The target is a shikimate dehydrogenase family protein from Paenibacillus: MTSWQIDSQTRLFGVMGNPVFHSKSPVMMNRAFRETGFNGIYTAFHVQPDDLGKAIAGLRAVQVGGLNVTIPHKVEVIRYLDDVDESATMIGAVNTIINENGKLTGYNTDGIGYVRALKEETGFDPSGKTILLLGAGALRVALPTLWLNLGLPVFA

The starting design is a 94-residue minibinder: MSRAEQIERLERLARGLARDFRGSDDDLVIEVLDPDSDDDDHVRIRARLLDGSLRIFIEWRRIGDLERYIINVIERDGGRIRTYSAEMFIPADR

Here is the predicted structure of the unmutated complex.
Amino acid sequence: MTSWQIDSQTRLFGVMGNPVFHSKSPVMMNRAFRETGFNGIYTAFHVQPDDLGKAIAGLRAVQVGGLNVTIPHKVEVIRYLDDVDESATMIGAVNTIINENGKLTGYNTDGIGYVRALKEETGFDPSGKTILLLGAGALRVALPTLWLNLGLPVFA
Amino acid sequence: MSRAEQIERLERLARGLARDFRGSDDDLVIEVLDPDSDDDDHVRIRARLLDGSLRIFIEWRRIGDLERYIINVIERDGGRIRTYSAEMFIPADR
Repeated sequence: MTSWQIDSQTRLFGVMGNPVFHSKSPVMMNRAFRETGFNGIYTAFHVQPDDLGKAIAGLRAVQVGGLNVTIPHKVEVIRYLDDVDESATMIGAVNTIINENGKLTGYNTDGIGYVRALKEETGFDPSGKTILLLGAGALRVALPTLWLNLGLPVFA
Repeated sequence: MSRAEQIERLERLARGLARDFRGSDDDLVIEVLDPDSDDDDHVRIRARLLDGSLRIFIEWRRIGDLERYIINVIERDGGRIRTYSAEMFIPADR
């Protein structure tokens, strides 16, 4: 079989946001697809708030493989999903959507990534501490959950 | 797929990301987290460039019929730190 190629069986993935011009998710995920041999592509979907429902309906119709969601859609997107995992219910926001045979389920994993990055870069361990994060981007919505769970192991 | 084969995939991913973000993987050190684990459905690795300019964390987990990838990249340039996160669930039918 040849090197990585897009064909009629290529699964579509992406990040939805407004704006998303600076997202590194496509670079990171397309590298992952290439290195794992998964026949997928990942891009950015620039979706206005008023078009969110249309975007989800269209992506469902073309059998999108999955989506990541960023500002400003993390909360409102929940209205268009079939189910929401406890991770996202606790936070009230979704950053990940999985399509399983037409069923869209929302998840939120924002808090895990930020806490790991903080520990790795600074040596700071937030377990058992109260943390105020300002301007942290994707973690602003996750703060209440991280704060309530400080003192528990962070999966890493 | 064996745990060893999955580790090799994540190592290639880390090297590719180092090239994408910093142009080279020559000085990339890769460490498998939980090296003694017998859980074939869960692999975590950590990578860093020796000059401290880049750190990468990758977690792969099989969850039923899905595979979850979580990728964190931390860039350090002088005193500035930038973090990037990406994650996705994909079918485990491969």

All structures and binding effects here are computed rather than measured, and could be wrong.

What is the predicted effect of swapping the binder's R to E at position 12, D to N at 20 and I to M at 74? Decline, and a steep one. On the binder's first helix, R12 forms a salt bridge with the target's E35, whereas E12 faces it with a like charge. N20 reduces a salt bridge with target R31 to a hydrogen bond, and M74, on the fourth strand, loses target A117 and E121. The charge reversal looks costly, though the swaps can't be separated. The starting design remains the incumbent, our best so far.

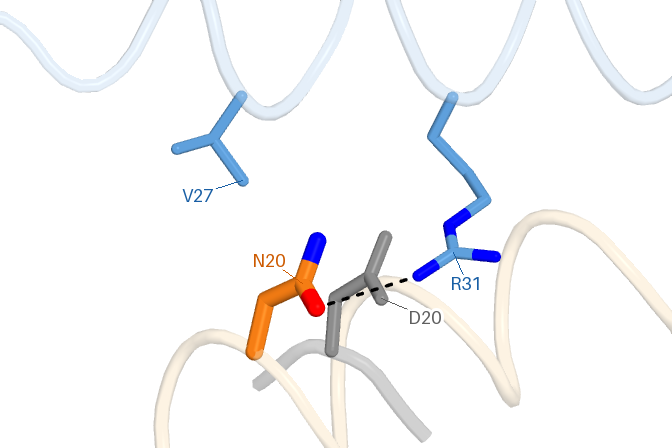
D to N at binder position 20 beside target V27 and R31, with the old side chain gray, the new one orange and target residues blue. Each close-up shows one of several predicted models, with close polar atoms joined by dashes; the discussion ignores those that don't recur across predictions.

Is L to R at position 17, with F to L at 57 and E to P at 59, an upgrade? No, a major predicted downgrade, with no reliable pose. The incumbent's L17 rests against target M28 and R31, and its F57 against target R116. Arginine may be unwelcome beside R31, and proline may disrupt the binder's third strand.

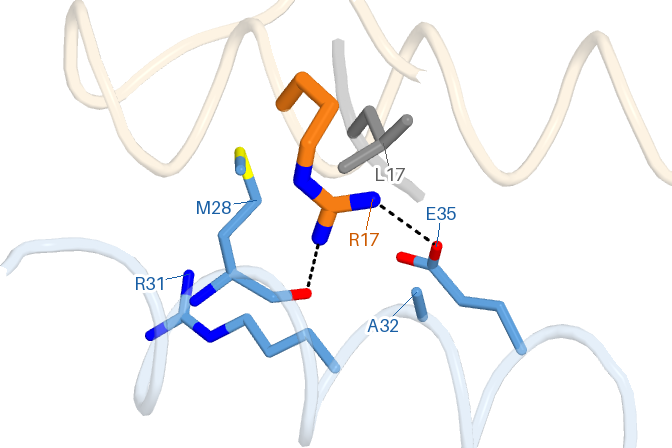
L to R at binder position 17, with target M28, R31, A32 and E35.

How does predicted affinity respond to R to K at position 19, I to D at 71 and E to P at 87? It falls sharply, and the model can't place the binder with confidence. Lysine keeps position 19 positive, but aspartate puts a charge where I71 meets the target's greasy M28. On the fifth strand, E87 makes a backbone hydrogen bond to target N68, which proline, lacking an amide hydrogen, could disturb.

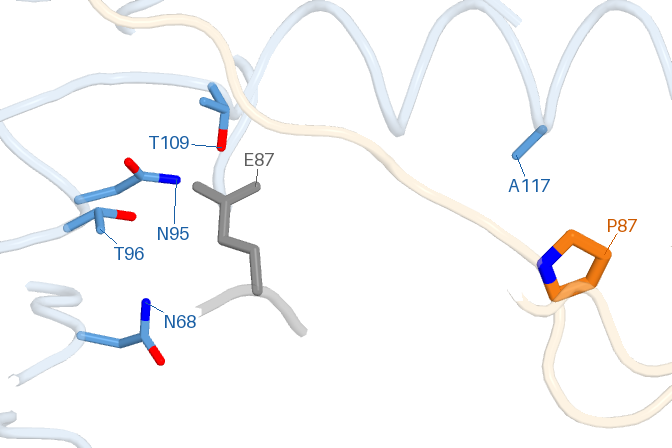
E to P at binder position 87, overlaid on the earlier pose near target N68, N95 and T109.

What verdict sums up G to D at position 78, T to P at 83 and E to V at 87? Improvement, the model predicts. The contacts don't explain it. Loop position 78 stays clear of the target, P83 loses a faint touch on target A117, and V87 gives up glutamate's hydrogen bonds as the pose shifts. Valine does suit strands, which may help. All three swaps carry forward in the new incumbent.

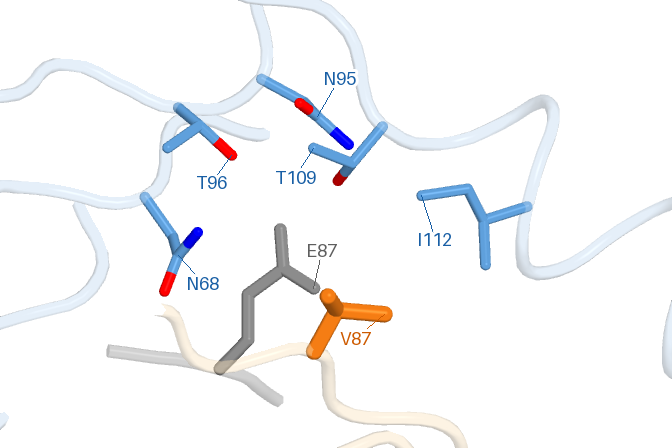
E to V at binder position 87, with target N68, N95 and T109.

Does I to V at position 63, with L to I at 66 and V to A at 87, make an upgrade? No, a predicted downgrade. None of the three old strand residues holds a steady contact. Afterward, I66 only grazes target E100, and A87 grazes target M29 and T109. The binder shifts and its A86 leaves target M28, but other contacts appear, so the cause is unclear.

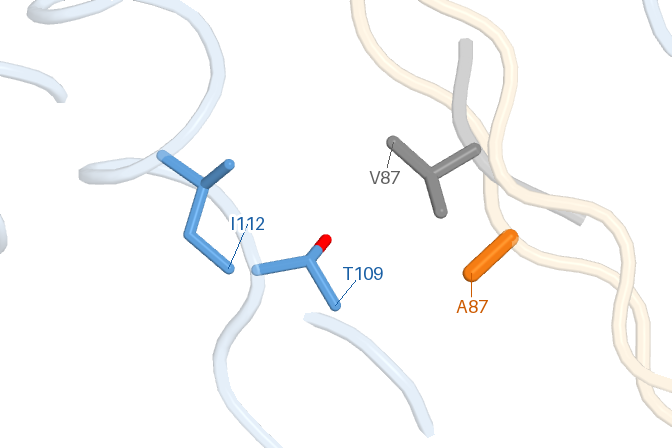
V to A at binder position 87, with target T109 and I112.

What happens to predicted affinity with L to V at position 33? It falls. Neither side chain at this binder loop position makes lasting contact with the target, yet the pose moves. Any explanation is probably indirect, perhaps a change in the binder's own packing.

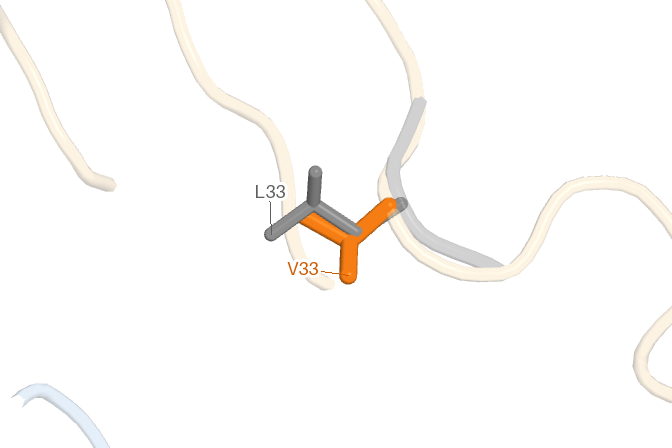
L to V at binder position 33, with the old binder overlaid on the new pose and no target residue close enough to draw.

What comes of G to W at position 16? Decline, a severe one in the prediction, which finds no convincing pose. G16 sits on the binder's first helix, just brushing target R31. Tryptophan is likely too bulky for the space between the two helices.

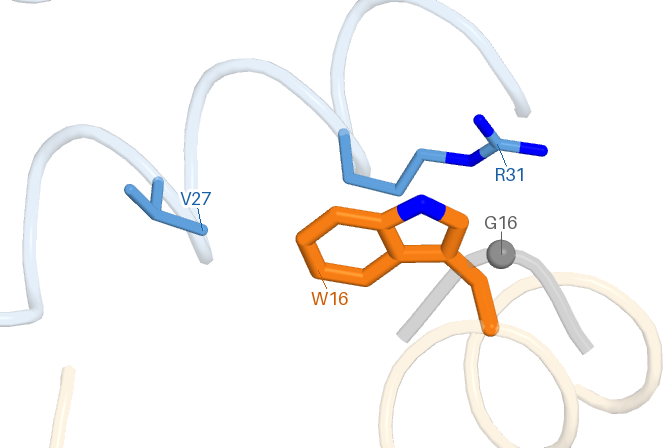
G to W at binder position 16, with target V27 and R31.

Is it an upgrade to swap E to R at position 59, R to F at 68 and Y to E at 69? No, the model expects a big downgrade. On the binder's fourth strand, F68 finds target T122, but E69 keeps little of tyrosine's contact with target T36. Position 59 has no steady partner either way. The binder slides toward target F124, while its L13, M88 and I90 lose target A32, M29 and F38. The new contacts apparently can't replace that hydrophobic patch.

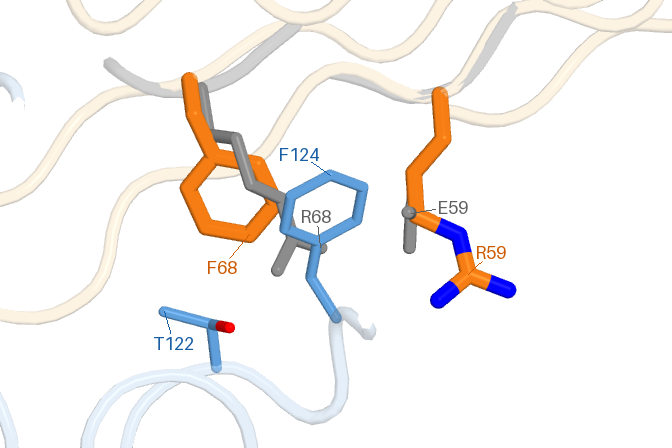
R to F at binder position 68 and E to R at 59, with the old binder overlaid on the new pose near target T122 and F124.

Where does predicted affinity go with F to I at position 21, F to Q at 57 and R to W at 68? It drops. The binder's F21 lies against target K24 and M28, while the smaller I21 only skims V27. W68 gains target L150, and position 57 makes no firm contact before or after. Losing the ring at 21 is a plausible cause, though it isn't tested alone.

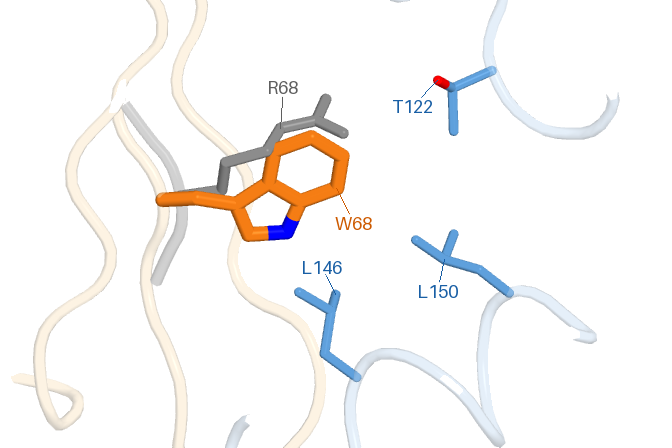
R to W at binder position 68, with the old binder overlaid on the new pose near target T122, L146 and L150.

What is the verdict on A to V at position 86? Improvement, as modelled. Alanine on the binder's fifth strand reaches only target M28, while valine nestles against S25, M28 and M29. Its two extra methyl groups seem to fill spare room along that target helix. The pose adjusts, bringing binder I74 onto target E121, and this variant becomes the incumbent.

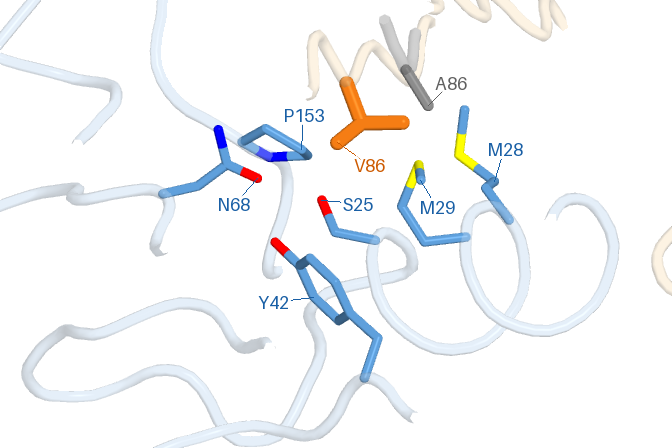
A to V at binder position 86, with target S25, M28 and M29.

Would F to I at position 21, L to T at 66 and Y to W at 69 be an upgrade? No, a computed downgrade. W69 covers target T36 as tyrosine does, but I21 lets go of target K24 and M28, and T66 loses target I98. Binder R9 also drops its hydrogen bond to T36. The thinner hydrophobic packing probably accounts for the result.

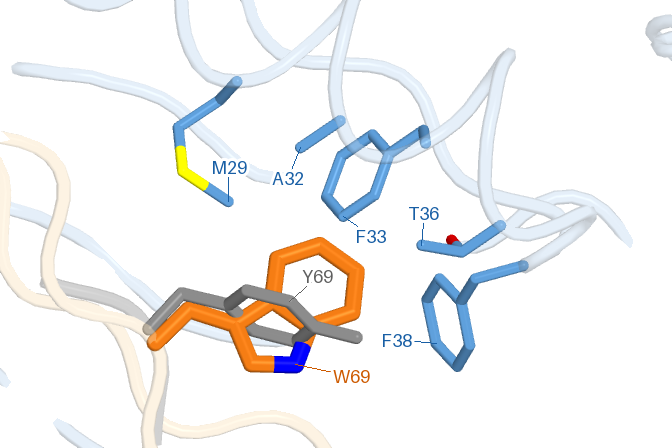
Y to W at binder position 69, with target A32, F33, T36 and F38.

How does predicted affinity change with R to L at position 9, L to P at 17 and P to N at 83? It plunges. L9 still touches target T36 but loses the hydrogen bond to its backbone, and N83 picks up target V154. P17 abandons target M28 and R31, and binder I71 comes off M28 too. A proline inside the binder's helix is the leading suspect.

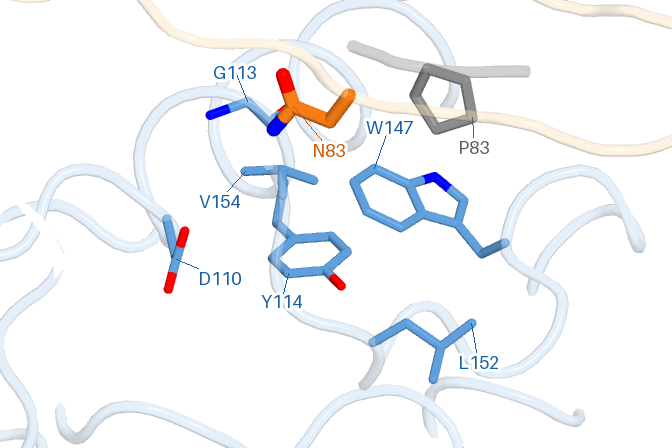
P to N at binder position 83, with target Y114, L152 and V154.

Which word fits D to Q at position 20, F to K at 57 and S to L at 85? Decline, predicted to be drastic, with no trustworthy pose. Glutamine removes the charge that pairs with target R31. Lysine replaces a ring lying on target R116 and E120, and leucine may crowd a strand position where serine lightly touches target S25, M28, G113 and Y114. Any of these could be responsible.

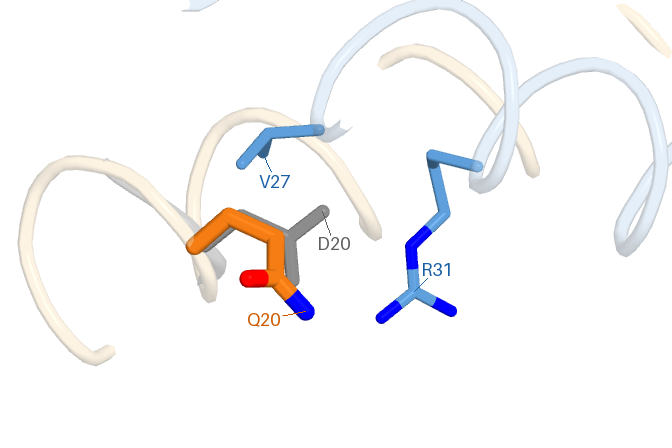
D to Q at binder position 20, overlaid on the earlier pose near target V27 and R31.

Is Y to I at position 84 an upgrade? No, a large predicted downgrade. Both side chains on the binder's fifth strand touch target K24 and M28, but the variant binds in a different pose in the model. Tyrosine's broad ring may set the docking geometry in a way isoleucine can't.

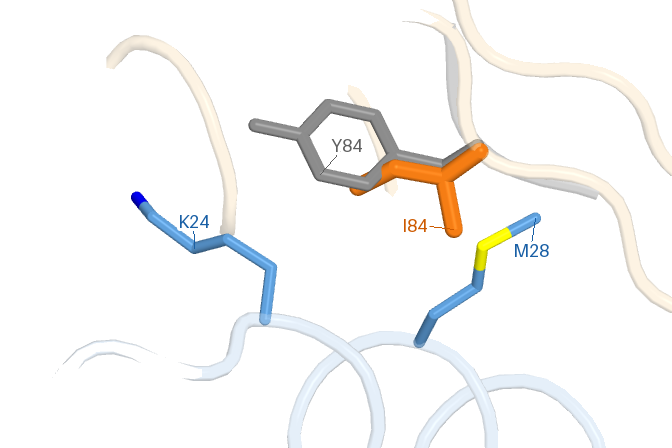
Y to I at binder position 84, with the old binder overlaid on the new pose near target K24 and M28.

What does R to Y at position 9 do to predicted affinity? It holds about steady. Tyrosine, early in the binder's helix, keeps contact with target T36 and adds T2, but forfeits the hydrogen bond to T36's backbone. The trade seems even, and the incumbent keeps its arginine.

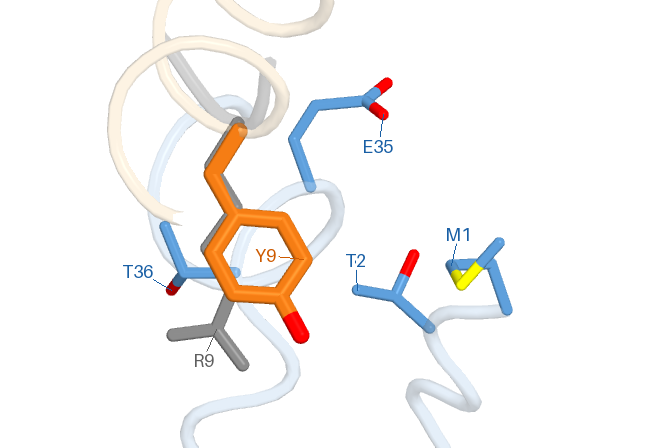
R to Y at binder position 9, with target T2, E35 and T36.

How does F to Y at position 21 fare? Decline, and the predicted loss is heavy. The binder's phenylalanine sits snugly on target K24 and M28, whereas tyrosine hardly reaches them and the complex takes a different pose. The added hydroxyl may be too large or too polar for this spot.

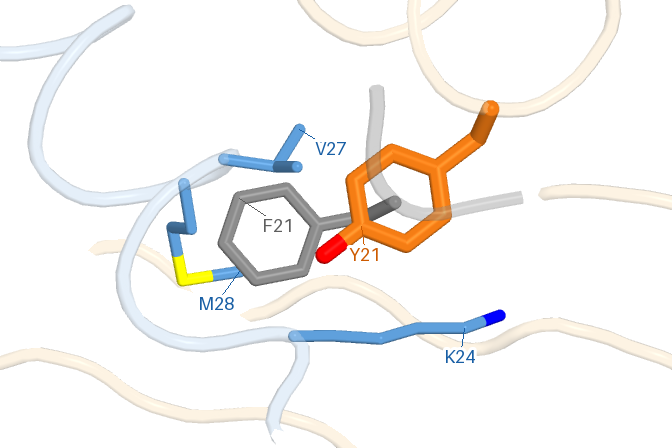
F to Y at binder position 21, with target K24, V27 and M28.

Is V to T at position 87 an upgrade? No, more of a sidegrade in the prediction. In the incumbent's current pose, V87 makes a backbone hydrogen bond to target N68 and leans on target T109. The similarly shaped threonine keeps both and adds a hydrogen bond to T109, which may only repay the cost of taking its hydroxyl out of water. Valine stays.

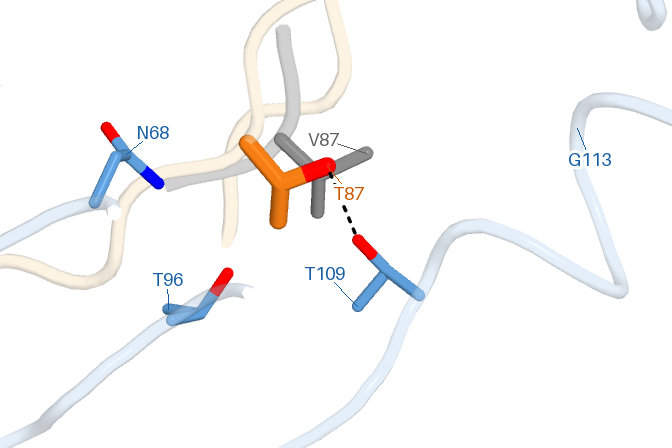
V to T at binder position 87, with target N68, T96 and T109.

The best design overall carries G to D at position 78, T to P at 83, A to V at 86 and E to V at 87. It is predicted to bind far better than the start, with a confidently modelled interface: MSRAEQIERLERLARGLARDFRGSDDDLVIEVLDPDSDDDDHVRIRARLLDGSLRIFIEWRRIGDLERYIINVIERDDGRIRPYSVVMFIPADR

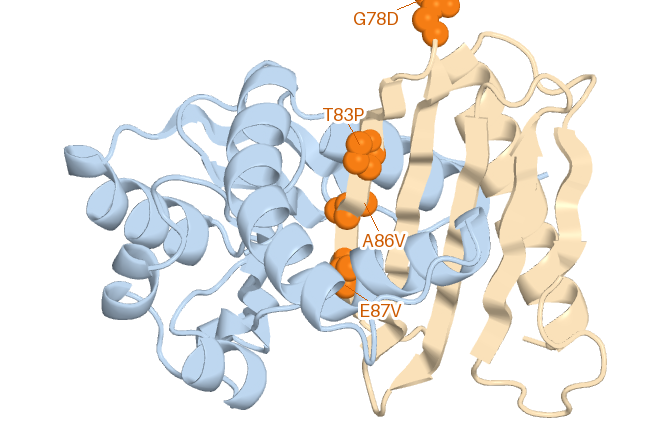
The final complex, with the target pale blue, the binder pale orange and the side chains that differ from the start as orange spheres.

So what does this target want? The predictions favor hydrophobic cover around its M28, supplied by the binder's L17, F21, I71, Y84 and V86. Single swaps give the clearest guidance: phenylalanine over tyrosine at 21, tyrosine over isoleucine at 84, and valine over alanine at 86. Along the binder's fifth strand, valine or threonine at 87 keeps the backbone bond to target N68, while M88, F89 and I90 cover target residues including F13, I98 and F38.

Around that core, the favored design pairs opposite charges: binder R12 with target E35, D20 with R31, R44 with E120, R55 with E121 and E59 with R116, though no round tests these individually. Position 9 accepts arginine or tyrosine. The predictions argue against bulk at 16 and against valine for the loop's L33. Less certainly, since the swaps come in groups, they also discourage prolines at 17, 59 and 87, charged residues facing target M28, and the loss of the salt bridges at 12 and 20.